The binder covers a broad face of a PqqD family protein from Streptomyces cacaoi: a set of strands with exposed nonpolar side chains and an edge available for backbone pairing, together with an adjoining patch formed by helices. The starting minibinder, 80 residues long, lays a short strand along that edge, two helices over the strands, and its N-terminal loop on the helical patch.

Target sequence: MPVPSTHLYWARCPGGIAVLDPKADRWYQFDGRGAVIWEALAAQGTTDGLAEEFARQDGSDTAAGQQDAITAFITALSDTGLICEAPRRRGGTRRAR

Starting binder: SPSDYEIRSGKLSSSQKEALPHRLIKLQRLIDAAEERARRAGRLAEADLLGEFLSPEDRARVSAGQASVMEVILEAEASA

Backbone model:
């Protein structure tokens, strides 16, 4: 269950989400769906339901392509160091399996 | 599709970095206060947390795409 890294300063802004990483001396900004994904991770610890919502917005019945895009974005956040694994148990879904 | 997931980024200049620690503390305090007010009012999802920090002029610049929020915050420190 990934969460925003605790050393970051970030906030909602008129373009989406602005992030400041004082450890890396860099700033980041993402708009649109990236901002929605970030807020879902920060507030709920999950992106459940977003693929279906994005598909509805596009007028598409396929959520699978949207899920792939969401997963790719989360991987990019992790590779950049903007999110990290929370110390909670790994469940893969909302329940331990 | 993938273009909507672009992560924009940049490095901080030496002068921006020097000003940053004071700005970060102040910015975080403002965001926390705005979030608490929105939570008490039951309007957390609608809060424009950074907008309460920006002047109307700076907010207009950001909305028009003339500047980013980070540029506005850092520019204000440099102009003082």
């Amino acid at each position: 269950m990934p969460v925003p890294s605790t050393h970051l300063y970030w906030a909602r802004c008129p373009g989406g989400i602005a992030v400041l990483d004082p450890k890396a001396d860099r700033w980041y900004q993402f708009d649109g769906r990236g901002a929605v994904i970030w807020e879902a991770l920060a507030a709920q610890g999950t992106t459940d339901g977003l693929a279906e919502e994005f598909a509805r917005q596009d007028g598409s019945d396929t959520a699978a392509g949207q899920q792939d895009a969401i997963t790719a974005f989360i991987t990019a956040l992790s590779d950049t160091g903007l999110i990290c694994e929370a110390p909670r148990r790994r469940g893969g879904t909302r329940r331990a399996r | 599709s993938p273009s909507d997931y672009e992560i924009r980024s940049g490095k901080l200049s030496s002068s921006q970095k020097e000003a940053l620690p004071h700005r970060l503390i102040k910015l975080q305090r403002l965001i926390d206060a705005a979030e608490e007010r929105a939570r008490r009012a039951g309007r957390l999802a609608e809060a424009d947390l950074l907008g309460e920090f920006l002047s109307p002029e700076d907010r207009a610049r950001v909305s028009a795409g003339q500047a980013s929020v980070m540029e506005v915050i850092l520019e204000a420190e440099a102009s003082a």

All structures and outcomes here are computed predictions, and none comes from a binding measurement. Every substitution is made in the binder, and each trial is compared with the reference, the best design up to that point.

## Trial 1: positions 21 and 47

Proline 21 to lysine, with alanine 47 to proline, is favored by the calculation. Pro21, in the first helix, has no steady target contact, whereas Lys21 lies against target Tyr9 and Leu20. In the loop, Pro47 only grazes target Arg12, with which Ala47 makes a backbone hydrogen bond. Binder Arg8 and Leu12 gain contact with target Trp27, while binder Leu50 leaves target Ala11 and Cys13. Replacing a helical proline may steady the helix while adding packing, but this trial cannot separate the substitutions. Both enter the reference.

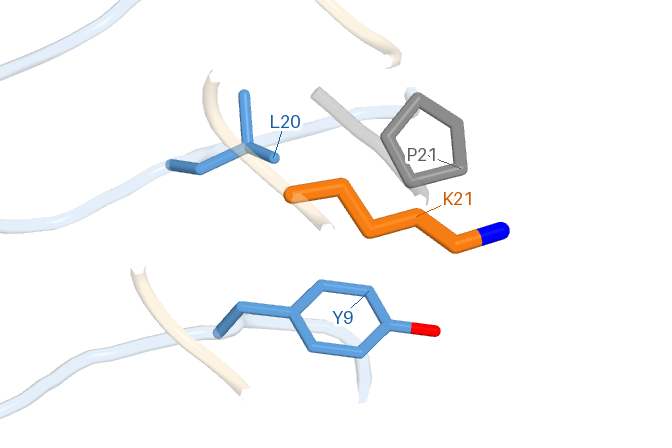
Proline 21 to lysine near target Tyr9 and Leu20, with the old binder laid onto the new pose, the old side chain gray, the new one orange and target residues blue. Each close-up shows one of several predicted models, with close polar atoms joined by dashes; only those that persist from model to model count as bonds in the text.

## Trial 2: positions 6 and 24

With glutamate 6 to serine and leucine 24 to glutamate, predicted affinity falls. In the reference, loop residue Glu6 only brushes target Gln29 and Phe30, while Leu24, in the first helix, rests on target Tyr9 and Leu20. The variant cannot be placed reliably on the target. A carboxylate facing a nonpolar surface is a plausible cause, though the serine may contribute. The reference stands.

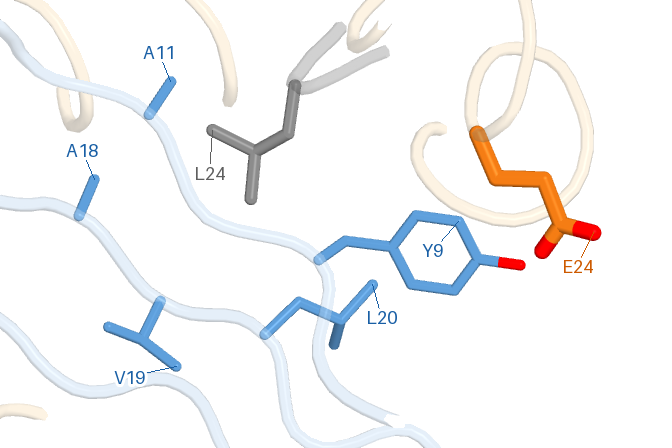
Leucine 24 to glutamate, laid onto the earlier pose, with target Tyr9, Ala11 and Leu20.

## Trial 3: positions 5 and 27

Tyrosine 5 to tryptophan, with leucine 27 to alanine, leaves predicted affinity about the same. In the N-terminal loop, Trp5 keeps the tyrosine's contacts with target Arg33, Ile37, Ala69 and Phe73 and adds Phe54 and Ile70. In the first helix, Ala27 scarcely reaches target Ala11, which the leucine covers. A gain and a loss may cancel, or neither may matter much. Neither substitution is kept.

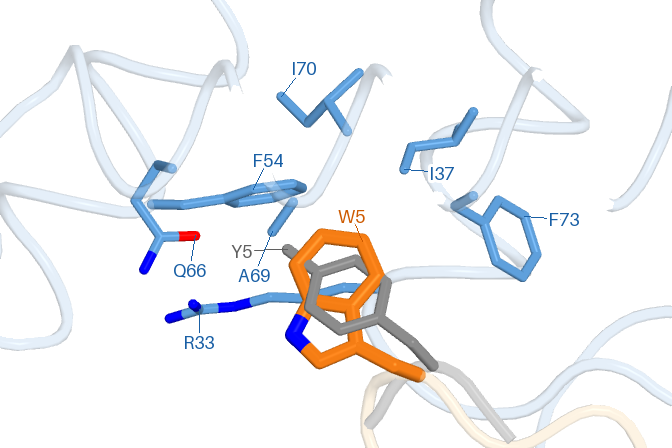
Tyrosine 5 to tryptophan among target Arg33, Ile37, Phe54, Ile70 and Phe73.

## Trial 4: positions 4 and 8

Aspartate 4 to leucine, with arginine 8 to alanine, is strongly disfavored by the calculation. Loop residue Asp4 lies against target Arg33 and makes backbone hydrogen bonds with Arg33 and Gly34. Arg8, in the binder's strand, touches target Trp27, pairs with the backbone of Gln29 and forms a salt bridge with Asp31. The variant has no dependable pose. Each substitution removes a charge that complements a target neighbor, so either could be responsible. Both are dropped.

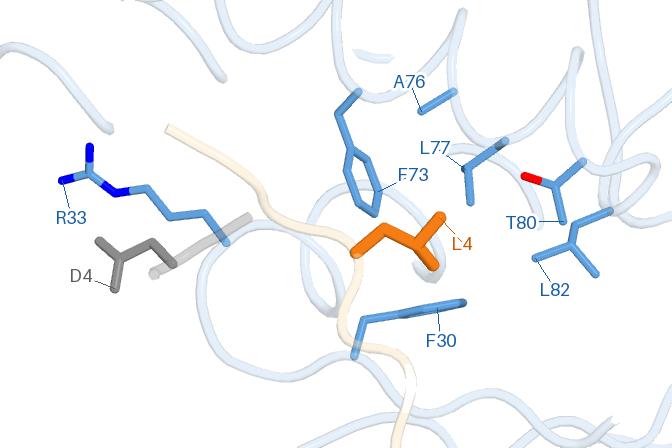
Aspartate 4 to leucine, laid onto the earlier pose, near target Phe30, Arg33 and Phe73.

## Trial 5: position 74

After leucine 74 to valine, predicted affinity is essentially unchanged. Either side chain reaches target Trp27 from the second helix, and binder Met70 gains a backbone hydrogen bond to target Gln29. The smaller nonpolar group seems sufficient beside the indole ring. The reference keeps Leu74.

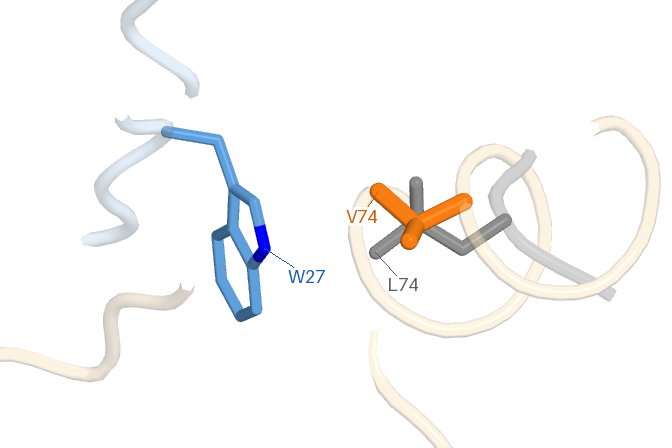
Leucine 74 to valine beside target Trp27.

## Trial 6: position 4

Aspartate 4 to phenylalanine makes predicted affinity fall sharply. The aspartate sits at target Arg33 and Gly34, but the variant's placement is too uncertain to assign contacts. Here a change at position 4 is damaging on its own. Both the leucine and phenylalanine variants fit the inference that a small acidic residue suits the neighborhood of target Arg33 better than a bulky nonpolar one. Asp4 stays.

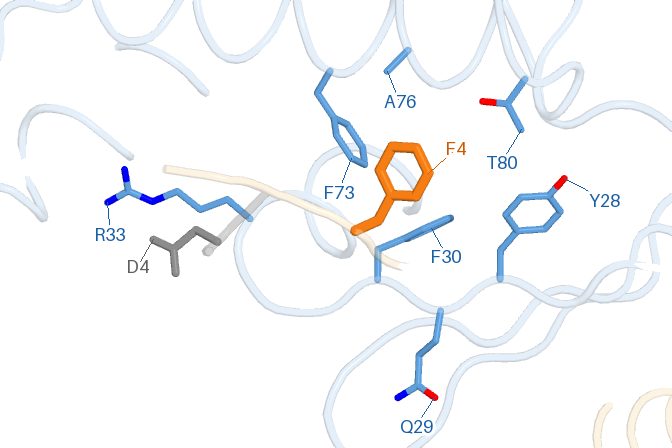
Aspartate 4 to phenylalanine, laid onto the earlier pose, near target Phe30, Arg33 and Phe73.

## Trial 7: position 10

With glycine 10 to valine, predicted affinity is lower. This strand position keeps its backbone hydrogen bond with target Trp27, and the new side chain also presses on that residue. Binder Leu20 and Leu24 gain contact with target Trp27 too, but binder Arg8 loses it, and binder Leu20 and Ile31 lose target Leu20 and Arg12, respectively. Valine usually suits strands, yet here its bulk appears to disturb the surrounding packing. Gly10 is retained.

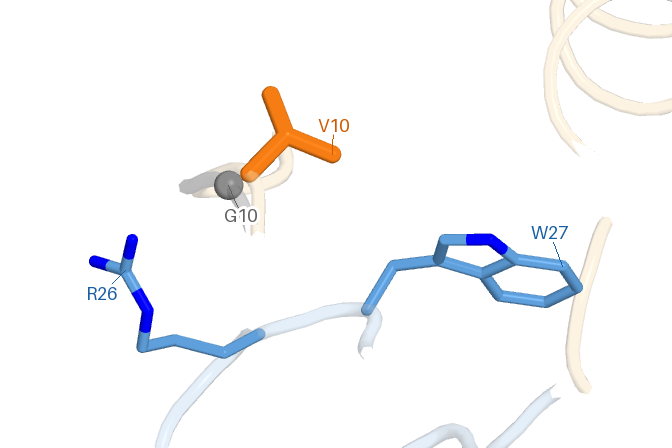
Glycine 10 to valine beside target Arg26 and Trp27.

## Trial 8: position 5

Tyrosine 5 to glycine is neither favored nor disfavored by the calculation. The ring's contacts with target Arg33, Ile37 and Ala69 vanish, leaving a faint touch on Phe73, and binder Asp4 loses its backbone bond to target Gly34. New contacts from binder Ile7 to target Ala76 and binder Leu49 to target Pro14 may compensate, or the ring may contribute less than its packing suggests. The reference keeps Tyr5.

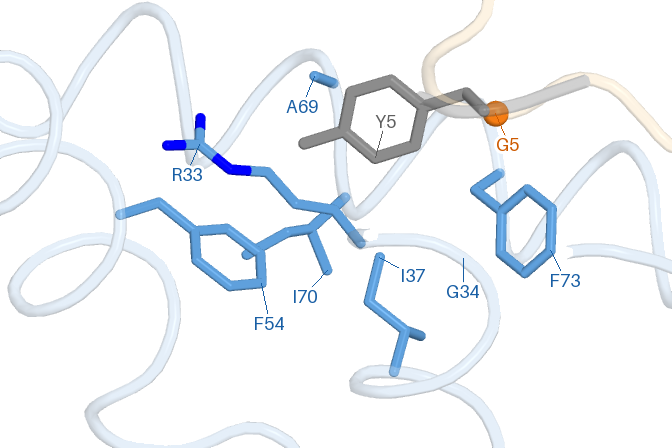
Tyrosine 5 to glycine, with target Arg33, Ile37, Ala69 and Phe73.

## Trial 9: position 31

With isoleucine 31 to tryptophan, predicted affinity rises. Both residues lean on target Arg12 from the first helix, but tryptophan also hydrogen bonds to its backbone. Binder Gln28 gains a bond to the backbone of target Trp10, and binder Leu24 reaches target Ala18 and Val19. The indole probably helps by combining a packing surface with a donor for an exposed carbonyl. Trp31 is carried forward.

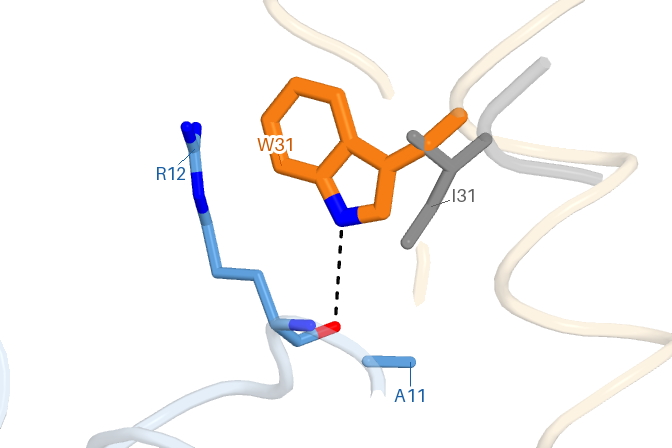
Isoleucine 31 to tryptophan beside target Ala11 and Arg12.

## Trial 10: positions 49 and 61

Leucine 49 to proline, with arginine 61 to isoleucine, gives higher predicted affinity. Loop residue Leu49 only skims target Arg12, and Pro49 has no steady target contact; nor does either residue at position 61 in the second helix. Elsewhere, binder Leu24 shifts from target Ala18 and Val19 to Trp10 and Ala11, and binder Gln66 bonds to the backbone of target Arg12. Direct contacts do not explain the gain, which may reflect a stiffer loop or altered helix placement. Both substitutions join the reference.

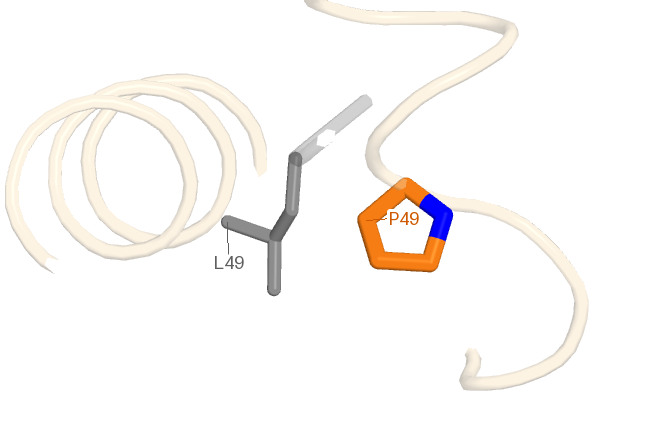
Leucine 49 to proline, with the old binder laid onto the new pose and no target residue close enough to draw.

## Trial 11: positions 9 and 21

With serine 9 to alanine and lysine 21 to glutamate, predicted affinity holds about level. In the strand, Ala9 gives up the serine's hydrogen bond to target Arg26 but still touches Tyr28. Glu21 keeps the lysine's packing against target Tyr9 and Leu20 and adds a hydrogen bond to Tyr9. The sign of the charge at position 21 thus seems secondary, unless opposing effects cancel. The reference is unchanged.

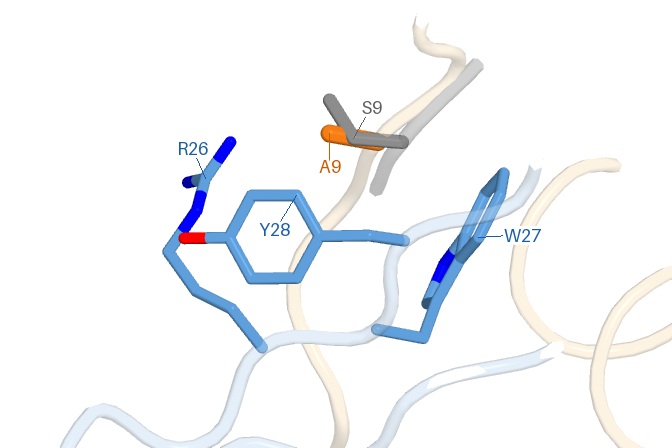
Serine 9 to alanine beside target Arg26, Trp27 and Tyr28.

## Trial 12: position 7

Isoleucine 7 to tryptophan has little effect on predicted affinity. This loop position keeps target Phe30, Phe73 and Ala76 as neighbors and trades Tyr28 for Leu77. The nonpolar patch apparently accommodates the larger ring without rewarding it. Ile7 remains.

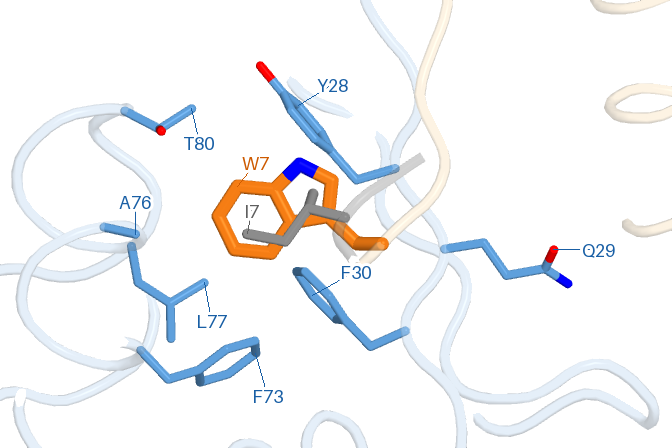
Isoleucine 7 to tryptophan among target Tyr28, Phe30, Phe73, Ala76 and Leu77.

## Trial 13: positions 12 and 73

With leucine 12 to methionine and isoleucine 73 to lysine, predicted affinity is much lower. In the loop after the strand, Met12 reproduces the leucine's contacts with target Asp25, Arg26 and Trp27. In the second helix, Lys73 still touches target Trp27 but loses Ala18 and hydrogen bonds to Gln29. Binder Arg8 loses a hydrogen bond to that same glutamine, and binder Met70 leaves target Cys13. A charge entering a nonpolar contact is the likelier cause, although neither substitution is tested alone. Both are discarded.

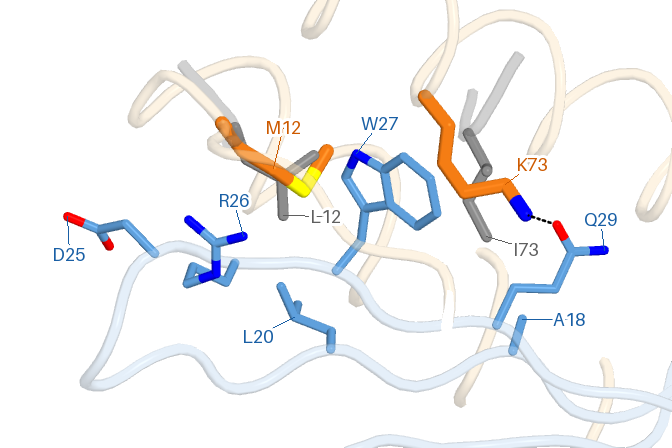
Leucine 12 to methionine and isoleucine 73 to lysine, with target Ala18, Asp25, Trp27 and Gln29.

## Trial 14: position 21

Lysine 21 to proline, which restores the starting residue, is heavily disfavored by the calculation. Packing against target Tyr9 and Leu20 disappears at this position. The losses extend along the helix: binder Lys17 leaves target Leu20, and binder Leu24 leaves target Trp10 and Ala11. Proline lacks both a backbone amide hydrogen and the reach of lysine or glutamate, so it probably distorts the helix and leaves a gap. This supports a role for Lys21 in the first trial's gain, and it stays.

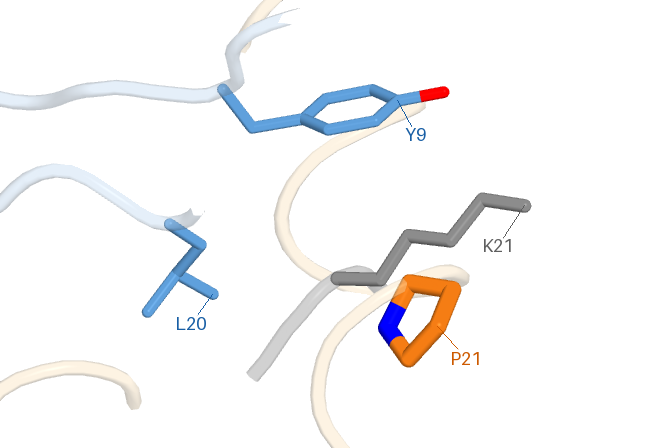
Lysine 21 to proline near target Tyr9 and Leu20.

## Trial 15: position 20

On changing leucine 20 to phenylalanine, predicted affinity falls. From the first helix, the ring keeps the contact with target Leu20 and adds Val19 and Trp27. These added contacts do not account for the loss; perhaps a rigid ring fits the space less comfortably. The reference keeps its leucine.

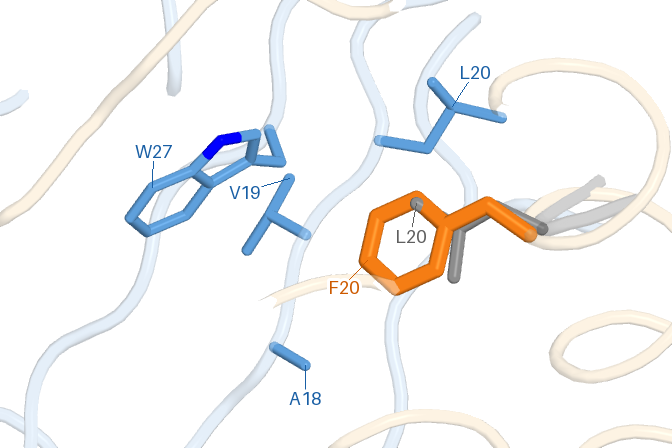
Leucine 20 to phenylalanine against target Ala18, Val19, Leu20 and Trp27.

## Trial 16: position 28

Glutamine 28 to arginine is favored by the calculation. In the reference, Gln28 makes only slight contact with target Trp10, whereas Arg28 extends from the first helix across Trp10 and Ala11. Binder Pro49 gains target Glu39, and binder Ile7 loses target Ala76. The longer side chain's packing presumably outweighs any repulsion from nearby target Arg97. Arg28 is kept.

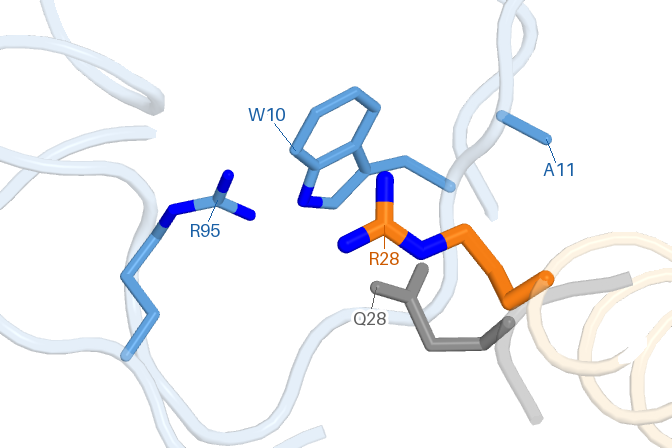
Glutamine 28 to arginine, with target Trp10, Ala11 and Arg95.

## The resulting design

The best design is that of trial 16, with a predicted affinity far higher than at the start and a confidently modelled interface. It carries Lys21, Arg28, Trp31, Pro47, Pro49 and Ile61, although the earlier contacts of Trp31 are not evident in this last model.

Final binder: SPSDYEIRSGKLSSSQKEALKHRLIKLRRLWDAAEERARRAGRLAEPDPLGEFLSPEDRAIVSAGQASVMEVILEAEASA

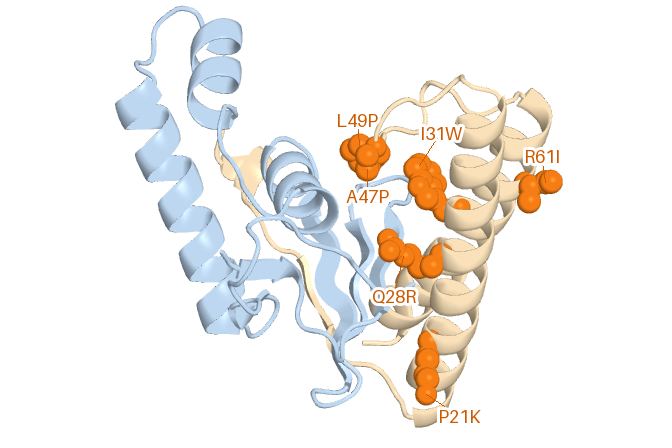
The whole final complex, with the target pale blue, the binder pale orange and side chains that differ from the start as orange spheres.

## What this target wants

The predictions favor a binder whose backbone pairs through positions 8, 10 and 12 with target Gln29, Trp27 and Asp25, with glycine preferred to valine at 10. Complementary charges flank this segment: binder Asp4 beside target Arg33, and binder Lys17 against target Asp25.

Over target Tyr9, Trp10, Ala11 and Leu20, they favor a helix with leucine at 20, a long, helix-compatible side chain at 21 and arginine at 28, followed by tryptophan at 31. Nonpolar residues at binder positions 24 and 73 also appear preferred, as do Pro49 and Ile61 together, though this evidence comes from paired substitutions.

Binder positions 5, 7 and 74 tolerate the size changes tried, and extra contact alone does not ensure higher predicted affinity. The calculations argue against proline at 21, bulky nonpolar residues at 4, added bulk near target Trp27 from positions 10 and 20 and, less certainly, charges at 24 or 73.